# Substitutions in a nanobody against a bacterial TIGR02450 family Trp-rich protein

The target, a bacterial TIGR02450 family Trp-rich protein, has the sequence: MNTFSTDTLLFSKWTKESRHELTERFYLVVACQRDAQGQLQQVVMQDINTLLEQEMDWHELEDPAHWHMGWN

The starting nanobody (VHH) has the sequence: ELQLVESGGGLVQAGGSLTVSCAASGRTSSIIYMGWSRQAPGKERELVAGIASFGGTFYADSVKGRFTISRDNAKNTLYLQMNSLKPEDTAMYYCAAIGAELTSGGEPRGKNYWGQGTQVTVSG

This is the structural model for those sequences.
Amino acid sequence: MNTFSTDTLLFSKWTKESRHELTERFYLVVACQRDAQGQLQQVVMQDINTLLEQEMDWHELEDPAHWHMGWN
Amino acid sequence: ELQLVESGGGLVQAGGSLTVSCAASGRTSSIIYMGWSRQAPGKERELVAGIASFGGTFYADSVKGRFTISRDNAKNTLYLQMNSLKPEDTAMYYCAAIGAELTSGGEPRGKNYWGQGTQVTVSG
């Protein structure tokens, strides 16, 4: 499991793992979306190559098979 | 708001070198990321290189070992040193930045900014 604090997610750097020999995809967290109780629900990930944004459940970042921290 | 102005493009022979620059002005303290993208005629814009405000860098595979990105924080200027240029590097080169901004609800969010582009032409 990737270990991180949800308080440090905004503007954090991520690499999306690929099961194929495709170019690695680099992302930046550009927004954190919280519920009425202030609990993190979703993050907005921006692909820095395409600039397309996607919303996703923040828990998906815990899976090292799909994500790792940093752009290295 | 941020404004980005590229410069330094031109015509260069294959194997040559060129540096392009991007001067940032406005709310430059809000910059969290700057990078270079390029677009050749009839192709989609592609990422070339990027640098985060705390120093992380990355490069597209097609330019690794040939291009070096750097940023002068005092001048708020982004540079791309391009060496061993190939005709395939011919493109309009765009500076991009992501700045931190507050929404109307007071939540921080990243916003994208682009420059006008500078043309790099590599003749073989």

Numbering is sequential along each chain and follows no antibody scheme. The site combines strands and loops, with hydrophobic target residues (Leu10, Phe11, Phe26, Leu28, Val30, Ile48, Leu51 and Trp71) alongside polar ones (Lys13, Gln46, Asn49 and Glu53). The binder meets it with all three CDR loops and with framework residues Leu47 and Trp114.

All structures and outcomes here are computed predictions, with no laboratory measurement behind them. Each mutant is made from the baseline, the best binder so far, and compared with it.

## Tyrosine in place of Phe54, histidine in place of Asn112

Binder Phe54, in CDR2, grazes target Phe11 and Lys13, while Asn112, in CDR3, hydrogen-bonds to target Gln46. With both substitutions, predicted binding is reduced, and the starting design remains the baseline. The mutant cannot be placed reliably on the target, so contacts offer no explanation.

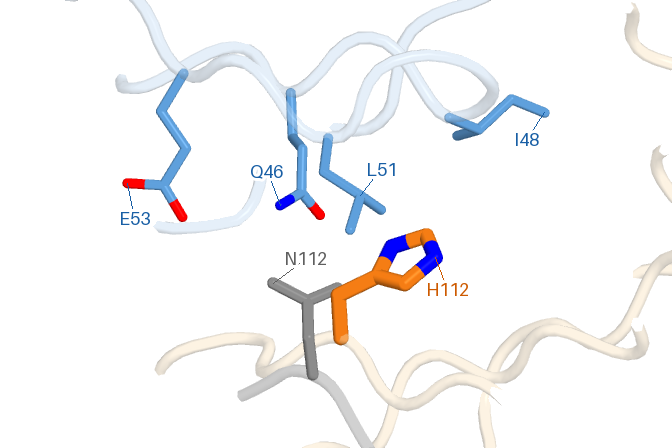
Histidine (orange) in place of binder Asn112 (gray), with target Gln46, Ile48, Leu51 and Glu53 (blue). The close-ups each come from a single predicted structure, whose polar contacts are dashed; some don't hold up in repeat predictions, and the text doesn't count them.

## Aspartate in place of Phe54

Here binder Phe54, lying loosely against target Phe11 and Lys13, changes alone. The mutant ranks higher and becomes the baseline. Asp54 forms a salt bridge with target Lys13, suggesting that a complementary charge serves better here than a poorly engaged ring.

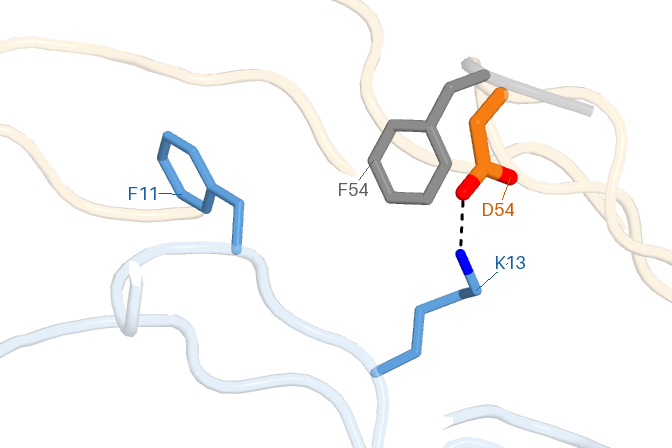
Aspartate in place of binder Phe54, with target Phe11 and Lys13.

## Valine in place of Arg109, tryptophan in place of Asn112

In CDR3, Arg109 rests on target Ala31 and forms a salt bridge with target Glu53, while Asn112 bonds to target Gln46. Predicted binding is greatly reduced, and the pair is dropped. No dependable bound arrangement emerges. Losing both polar interactions is a plausible cause, but the substitutions' effects cannot be separated.

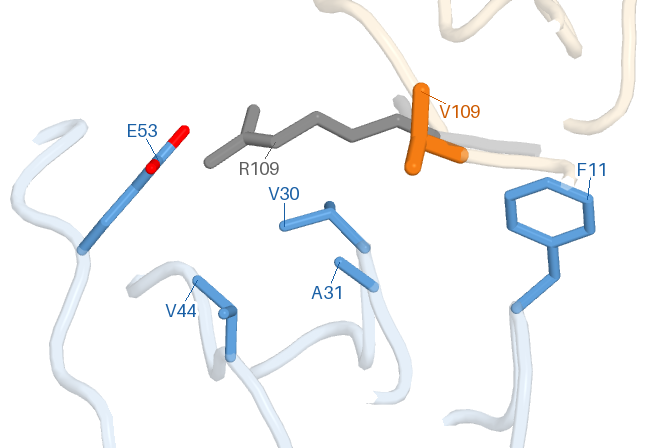
Valine in place of binder Arg109, with target Val30, Ala31 and Glu53.

## Leucine in place of Phe58

Phe58, in CDR2, lies against target Phe26, Ile48 and Trp71. Leucine improves predicted binding and is carried forward alongside Asp54. It retains contact with target Phe26 and Trp71 but not Ile48, so the gain may reflect an easier fit for the smaller side chain.

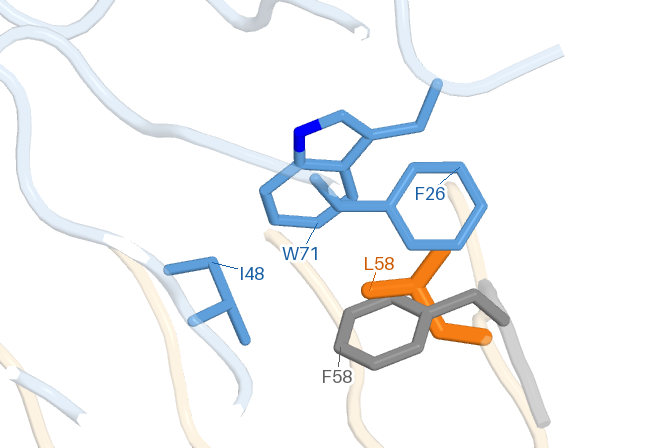
Leucine in place of binder Phe58, with target Phe26, Ile48 and Trp71.

## Threonine in place of Ile98

Ile98, in CDR3, makes only glancing contact with target Leu28, Gln46 and Ile48. The mutant ranks about level with the baseline, which stays. Thr98 meets target Leu28 and hydrogen-bonds to Gln46, a bond that may merely repay the cost of removing water from its hydroxyl.

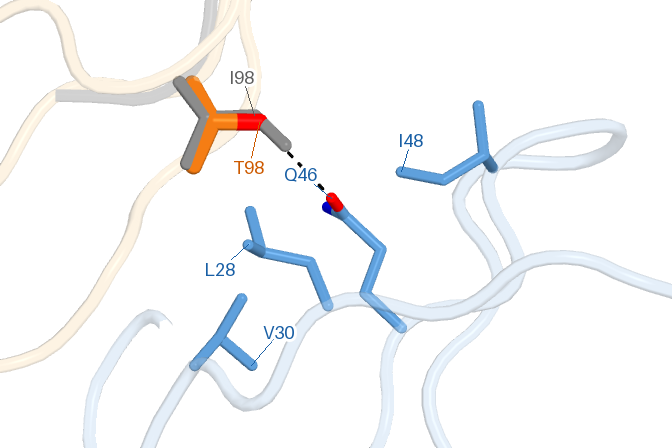
Threonine in place of binder Ile98, with target Leu28, Val30, Gln46 and Ile48.

## Phenylalanine in place of Tyr33, methionine in place of Leu58

Tyr33, in CDR1, contacts target Ile48 and Trp71, and binder Leu58 contacts target Phe26 and Trp71. Predicted binding is essentially unchanged, and neither substitution is kept. Those contacts persist, with Phe33 adding target Leu28 and Met58 adding target Ile48. The tyrosine hydroxyl appears dispensable, unless the two effects cancel.

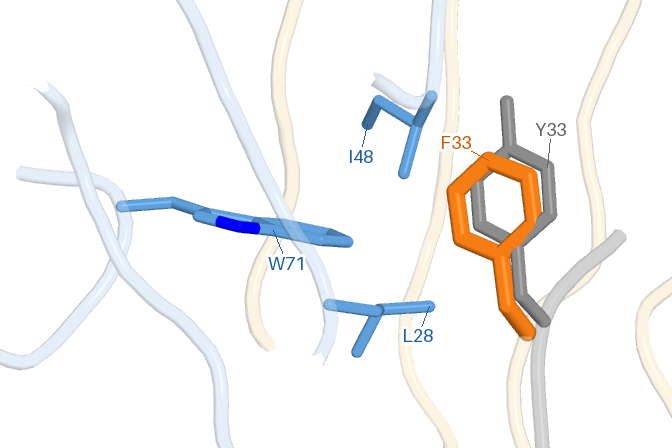
Phenylalanine in place of binder Tyr33, with target Leu28, Ile48 and Trp71.

## Lysine in place of Arg109

Binder Arg109 touches target Ala31 and pairs with Glu53. Lysine makes little difference to the ranking, so arginine stays. Lys109 only brushes target Phe11, Val30, Ala31 and Glu53, which suggests that a nearby positive charge can suffice without a defined salt bridge.

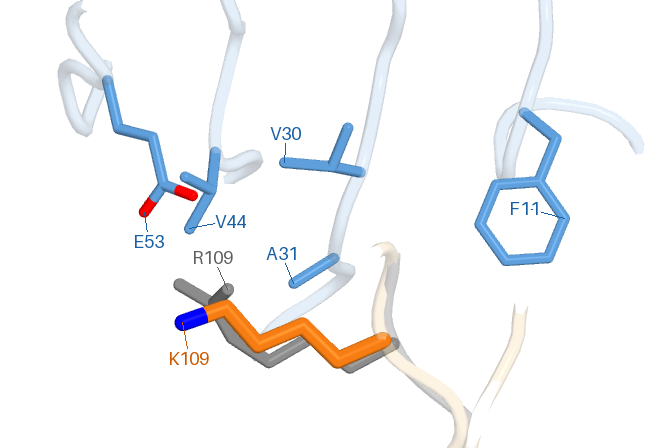
Lysine in place of binder Arg109, with target Phe11, Val30, Ala31 and Glu53.

## Threonine in place of Ala52

Ala52, in CDR2, sits against target Trp71. Threonine leaves predicted binding about the same and is not adopted. It touches the same ring, so there seems to be room for a slightly larger side chain, but no reward for one.

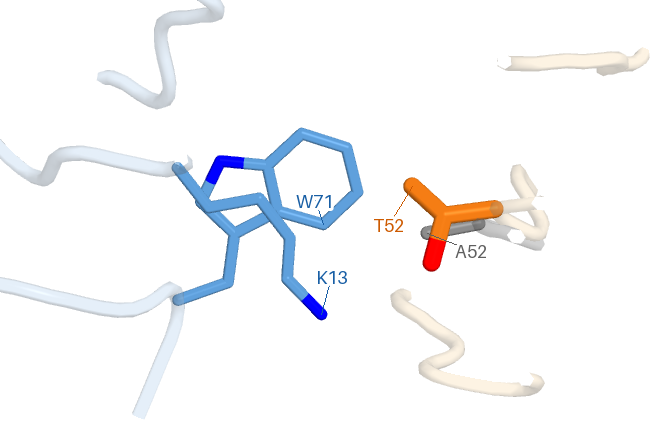
Threonine in place of binder Ala52, with target Lys13 and Trp71.

## Valine in place of Pro108, leucine in place of Gly110

In CDR3, Pro108 leans on target Leu10, and Gly110 shares a backbone-to-backbone hydrogen bond with target Val30. This mutant ranks far lower and is discarded. Val108 has no stable target contact, and Leu110 touches Val30 without the backbone bond. Binder Ala100 also loses target Phe11, binder Arg109 loses both its partners, and binder Asp61 approaches the like-charged target Glu24. Although binder Ile98 gains contacts, the pattern suggests a displaced interface, attributable to either substitution or both.

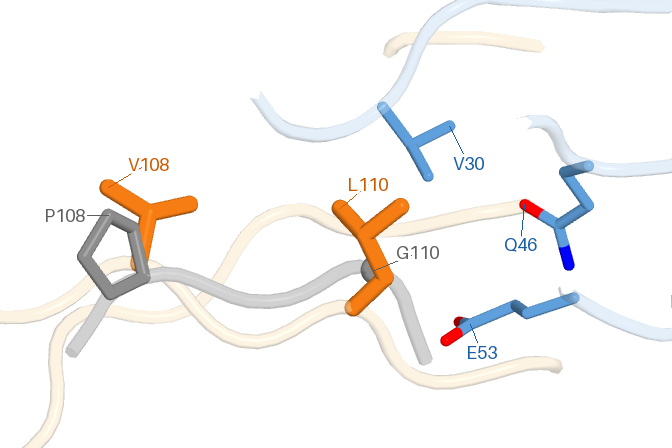
Valine in place of binder Pro108 and leucine in place of Gly110, with the old binder overlaid on the new pose beside target Val30, Gln46 and Glu53.

## Leucine in place of Ile32, methionine in place of Leu58

Ile32, in CDR1, touches target Phe11, while binder Leu58 meets target Phe26 and Trp71. Predicted binding is reduced, so the baseline stands. The contacts do not explain this, since Leu32 adds target Leu28 and Met58 adds target Ile48. Methionine's earlier appearance in a neutral pair casts suspicion on Leu32, without isolating it.

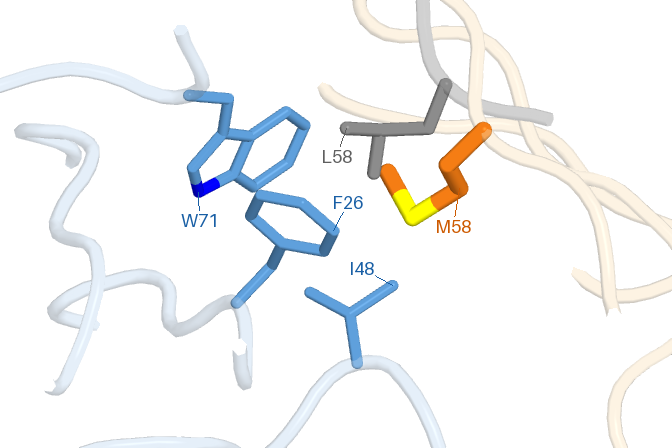
Methionine in place of binder Leu58, with target Phe26, Ile48 and Trp71.

## Aspartate in place of Tyr33

The ring of binder Tyr33 lies on target Ile48 and Trp71. With aspartate the ranking scarcely moves, and tyrosine is retained. Asp33 keeps the Trp71 contact and forms a salt bridge with target Lys13, while binder Asp54 loses its own. Binder Ala52 switches from Trp71 to Lys13. These exchanges apparently balance.

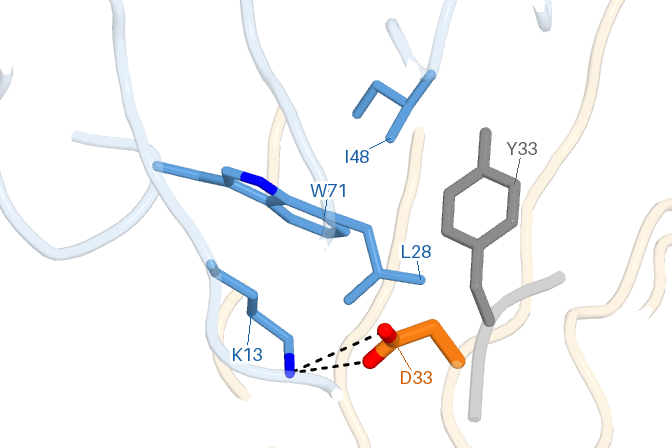
Aspartate in place of binder Tyr33, with target Lys13, Leu28, Ile48 and Trp71.

## Leucine in place of Arg109

Binder Arg109, the partner of target Ala31 and Glu53, now takes a hydrophobic side chain. The mutant ranks lower and is set aside. Leu109 skims target Phe11, Val30 and Ala31. Because lysine is tolerated with similarly light contacts, the missing positive charge is the likely cause.

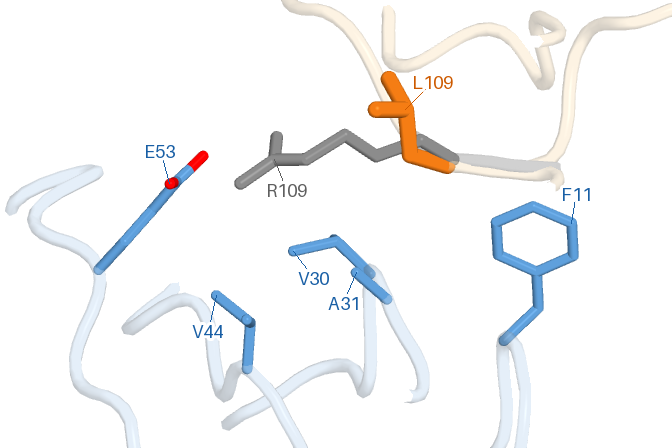
Leucine in place of binder Arg109, with target Phe11, Val30, Ala31 and Glu53.

## Tryptophan in place of Gly110

Binder Gly110 engages target Val30 through the backbone. Tryptophan reduces predicted binding and is not kept. Its ring contacts target Val30, Ala31, Val44 and Glu53, and binder Ile98 and Asn112 gain interactions. However, the backbone bond disappears and binder Arg109 loses Ala31 and Glu53. The added bulk probably disrupts more than it contributes.

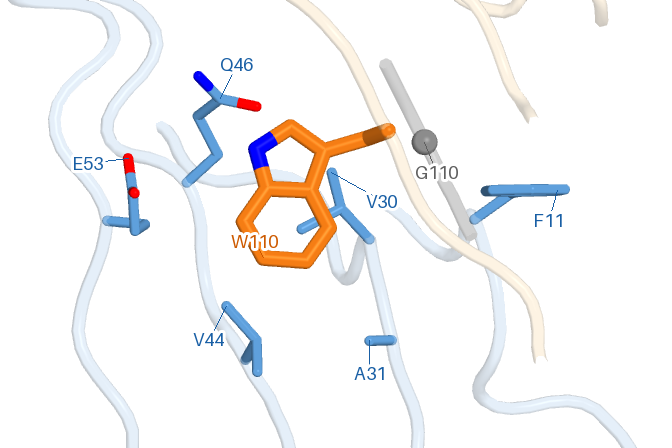
Tryptophan in place of binder Gly110, with target Val30, Ala31, Val44 and Glu53.

## Arginine in place of Tyr33

This substitution puts a positive charge where binder Tyr33 meets target Ile48 and Trp71. Predicted binding is sharply reduced, and tyrosine stays. Arg33 touches only Trp71, and binder Ala52 loses that ring. The tolerated aspartate loses the same packing contacts, so arginine's length, or its charge near target Lys13, is the likelier problem.

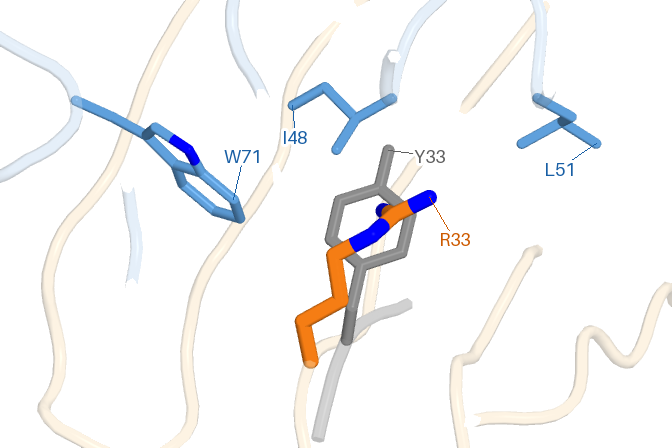
Arginine in place of binder Tyr33, with target Ile48, Leu51 and Trp71.

## Tryptophan in place of Leu58

Binder Leu58 rests against target Phe26 and Trp71. The tryptophan mutant ranks far lower and is rejected. Trp58 has the same partners, but binder Ala52 loses Trp71. Crowding by the large ring would be consistent with the earlier preference for leucine over phenylalanine.

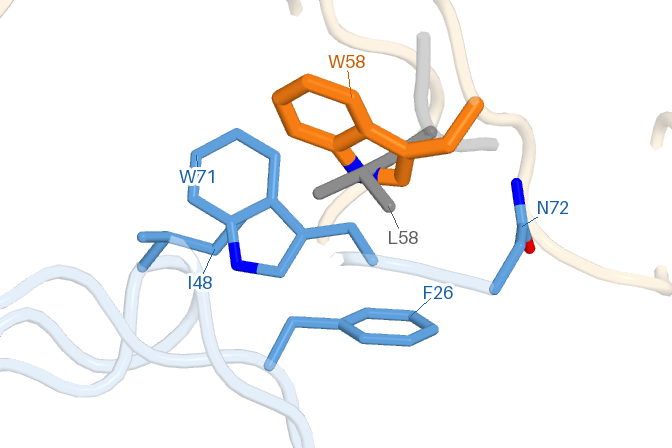
Tryptophan in place of binder Leu58, with target Phe26, Ile48, Trp71 and Asn72.

## Valine in place of Ile98

Binder Ile98 sits loosely beside target Leu28, Gln46 and Ile48. Shortening it leaves predicted binding effectively unchanged, and the baseline holds. Val98 contacts target Leu28, while binder Arg109 loses target Ala31. As with threonine, the position seems to accept a smaller branched side chain.

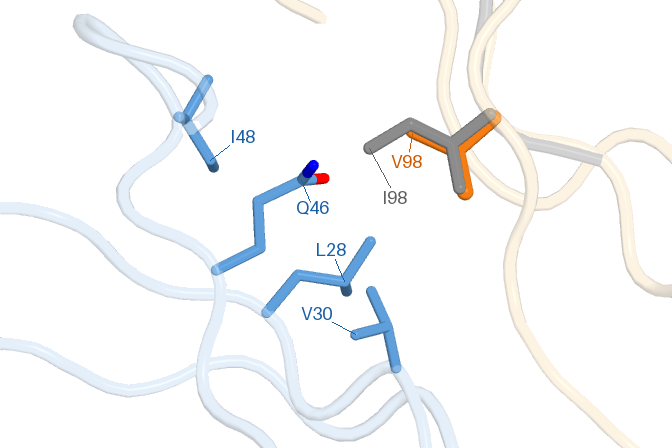
Valine in place of binder Ile98, with target Leu28, Val30, Gln46 and Ile48.

## Alanine in place of Gly110

Alanine adds a methyl group where binder Gly110 bonds to the backbone of target Val30. The mutant ranks lower, so glycine remains. Ala110 preserves the bond and also packs against Val30, leaving no lost contact to explain the result. The loop may need glycine's conformational freedom or the close approach it allows.

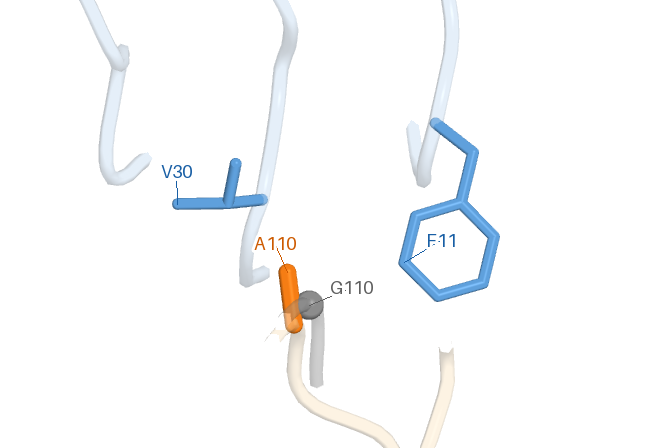
Alanine in place of binder Gly110, with target Phe11 and Val30.

## Isoleucine in place of Leu58, leucine in place of Asn112

Binder Leu58 contacts target Phe26 and Trp71, and binder Asn112 hydrogen-bonds to target Gln46. Predicted binding is improved, and both substitutions enter the baseline. Ile58 adds target Ile48 to the aromatic contacts. Leu112 trades the hydrogen bond for contact with target Leu51, while binder Ile98 settles against Gln46. Better hydrophobic packing is a plausible reason, though neither substitution can be credited alone.

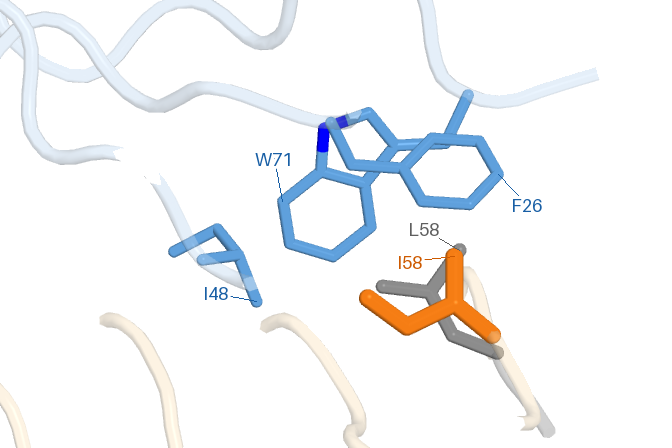
Isoleucine in place of binder Leu58, with target Phe26, Ile48 and Trp71.

## The resulting design and the target's preferences

The best design carries aspartate in place of Phe54, isoleucine in place of Phe58 and leucine in place of Asn112. It ranks far higher than the start, and its interface is predicted with confidence.

Its sequence is: ELQLVESGGGLVQAGGSLTVSCAASGRTSSIIYMGWSRQAPGKERELVAGIASDGGTIYADSVKGRFTISRDNAKNTLYLQMNSLKPEDTAMYYCAAIGAELTSGGEPRGKLYWGQGTQVTVSG

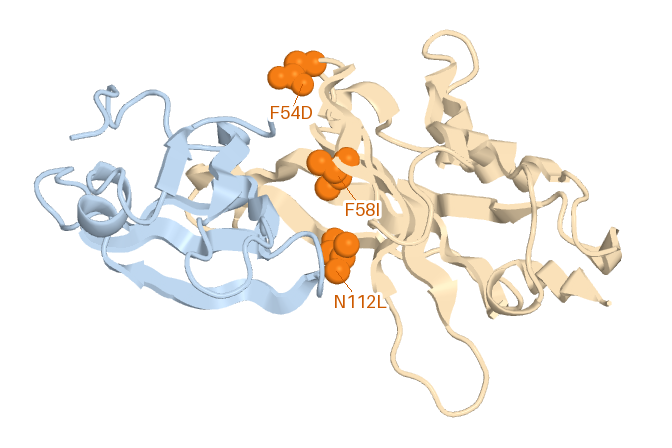
The whole complex, with the target pale blue, the binder pale orange and the substituted side chains Asp54, Ile58 and Leu112 as orange spheres.

The predictions favor a binder that covers the site's hydrophobic surface without crowding it. Binder position 58 suits a medium-sized aliphatic side chain against target Phe26, Ile48 and Trp71, with binder Tyr33 and Ala52 sharing the tryptophan. Binder Leu112, favored in combination with Ile58, joins framework Trp114 on target Leu51. Binder Ile32, Leu47, Ile98, Ala100 and Pro108 complete the packing, though of these only position 98 is varied alone, and it accepts valine or threonine.

The predictions also favor complementary charges, with an acidic residue at binder position 54 facing target Lys13 and arginine or lysine at 109 near target Glu53. Glycine is preferred at 110, where the binder backbone bonds to target Val30. The choices to avoid in the binder are an added side chain at 110, an aromatic ring at 58, arginine at 33 and an uncharged aliphatic residue at 109.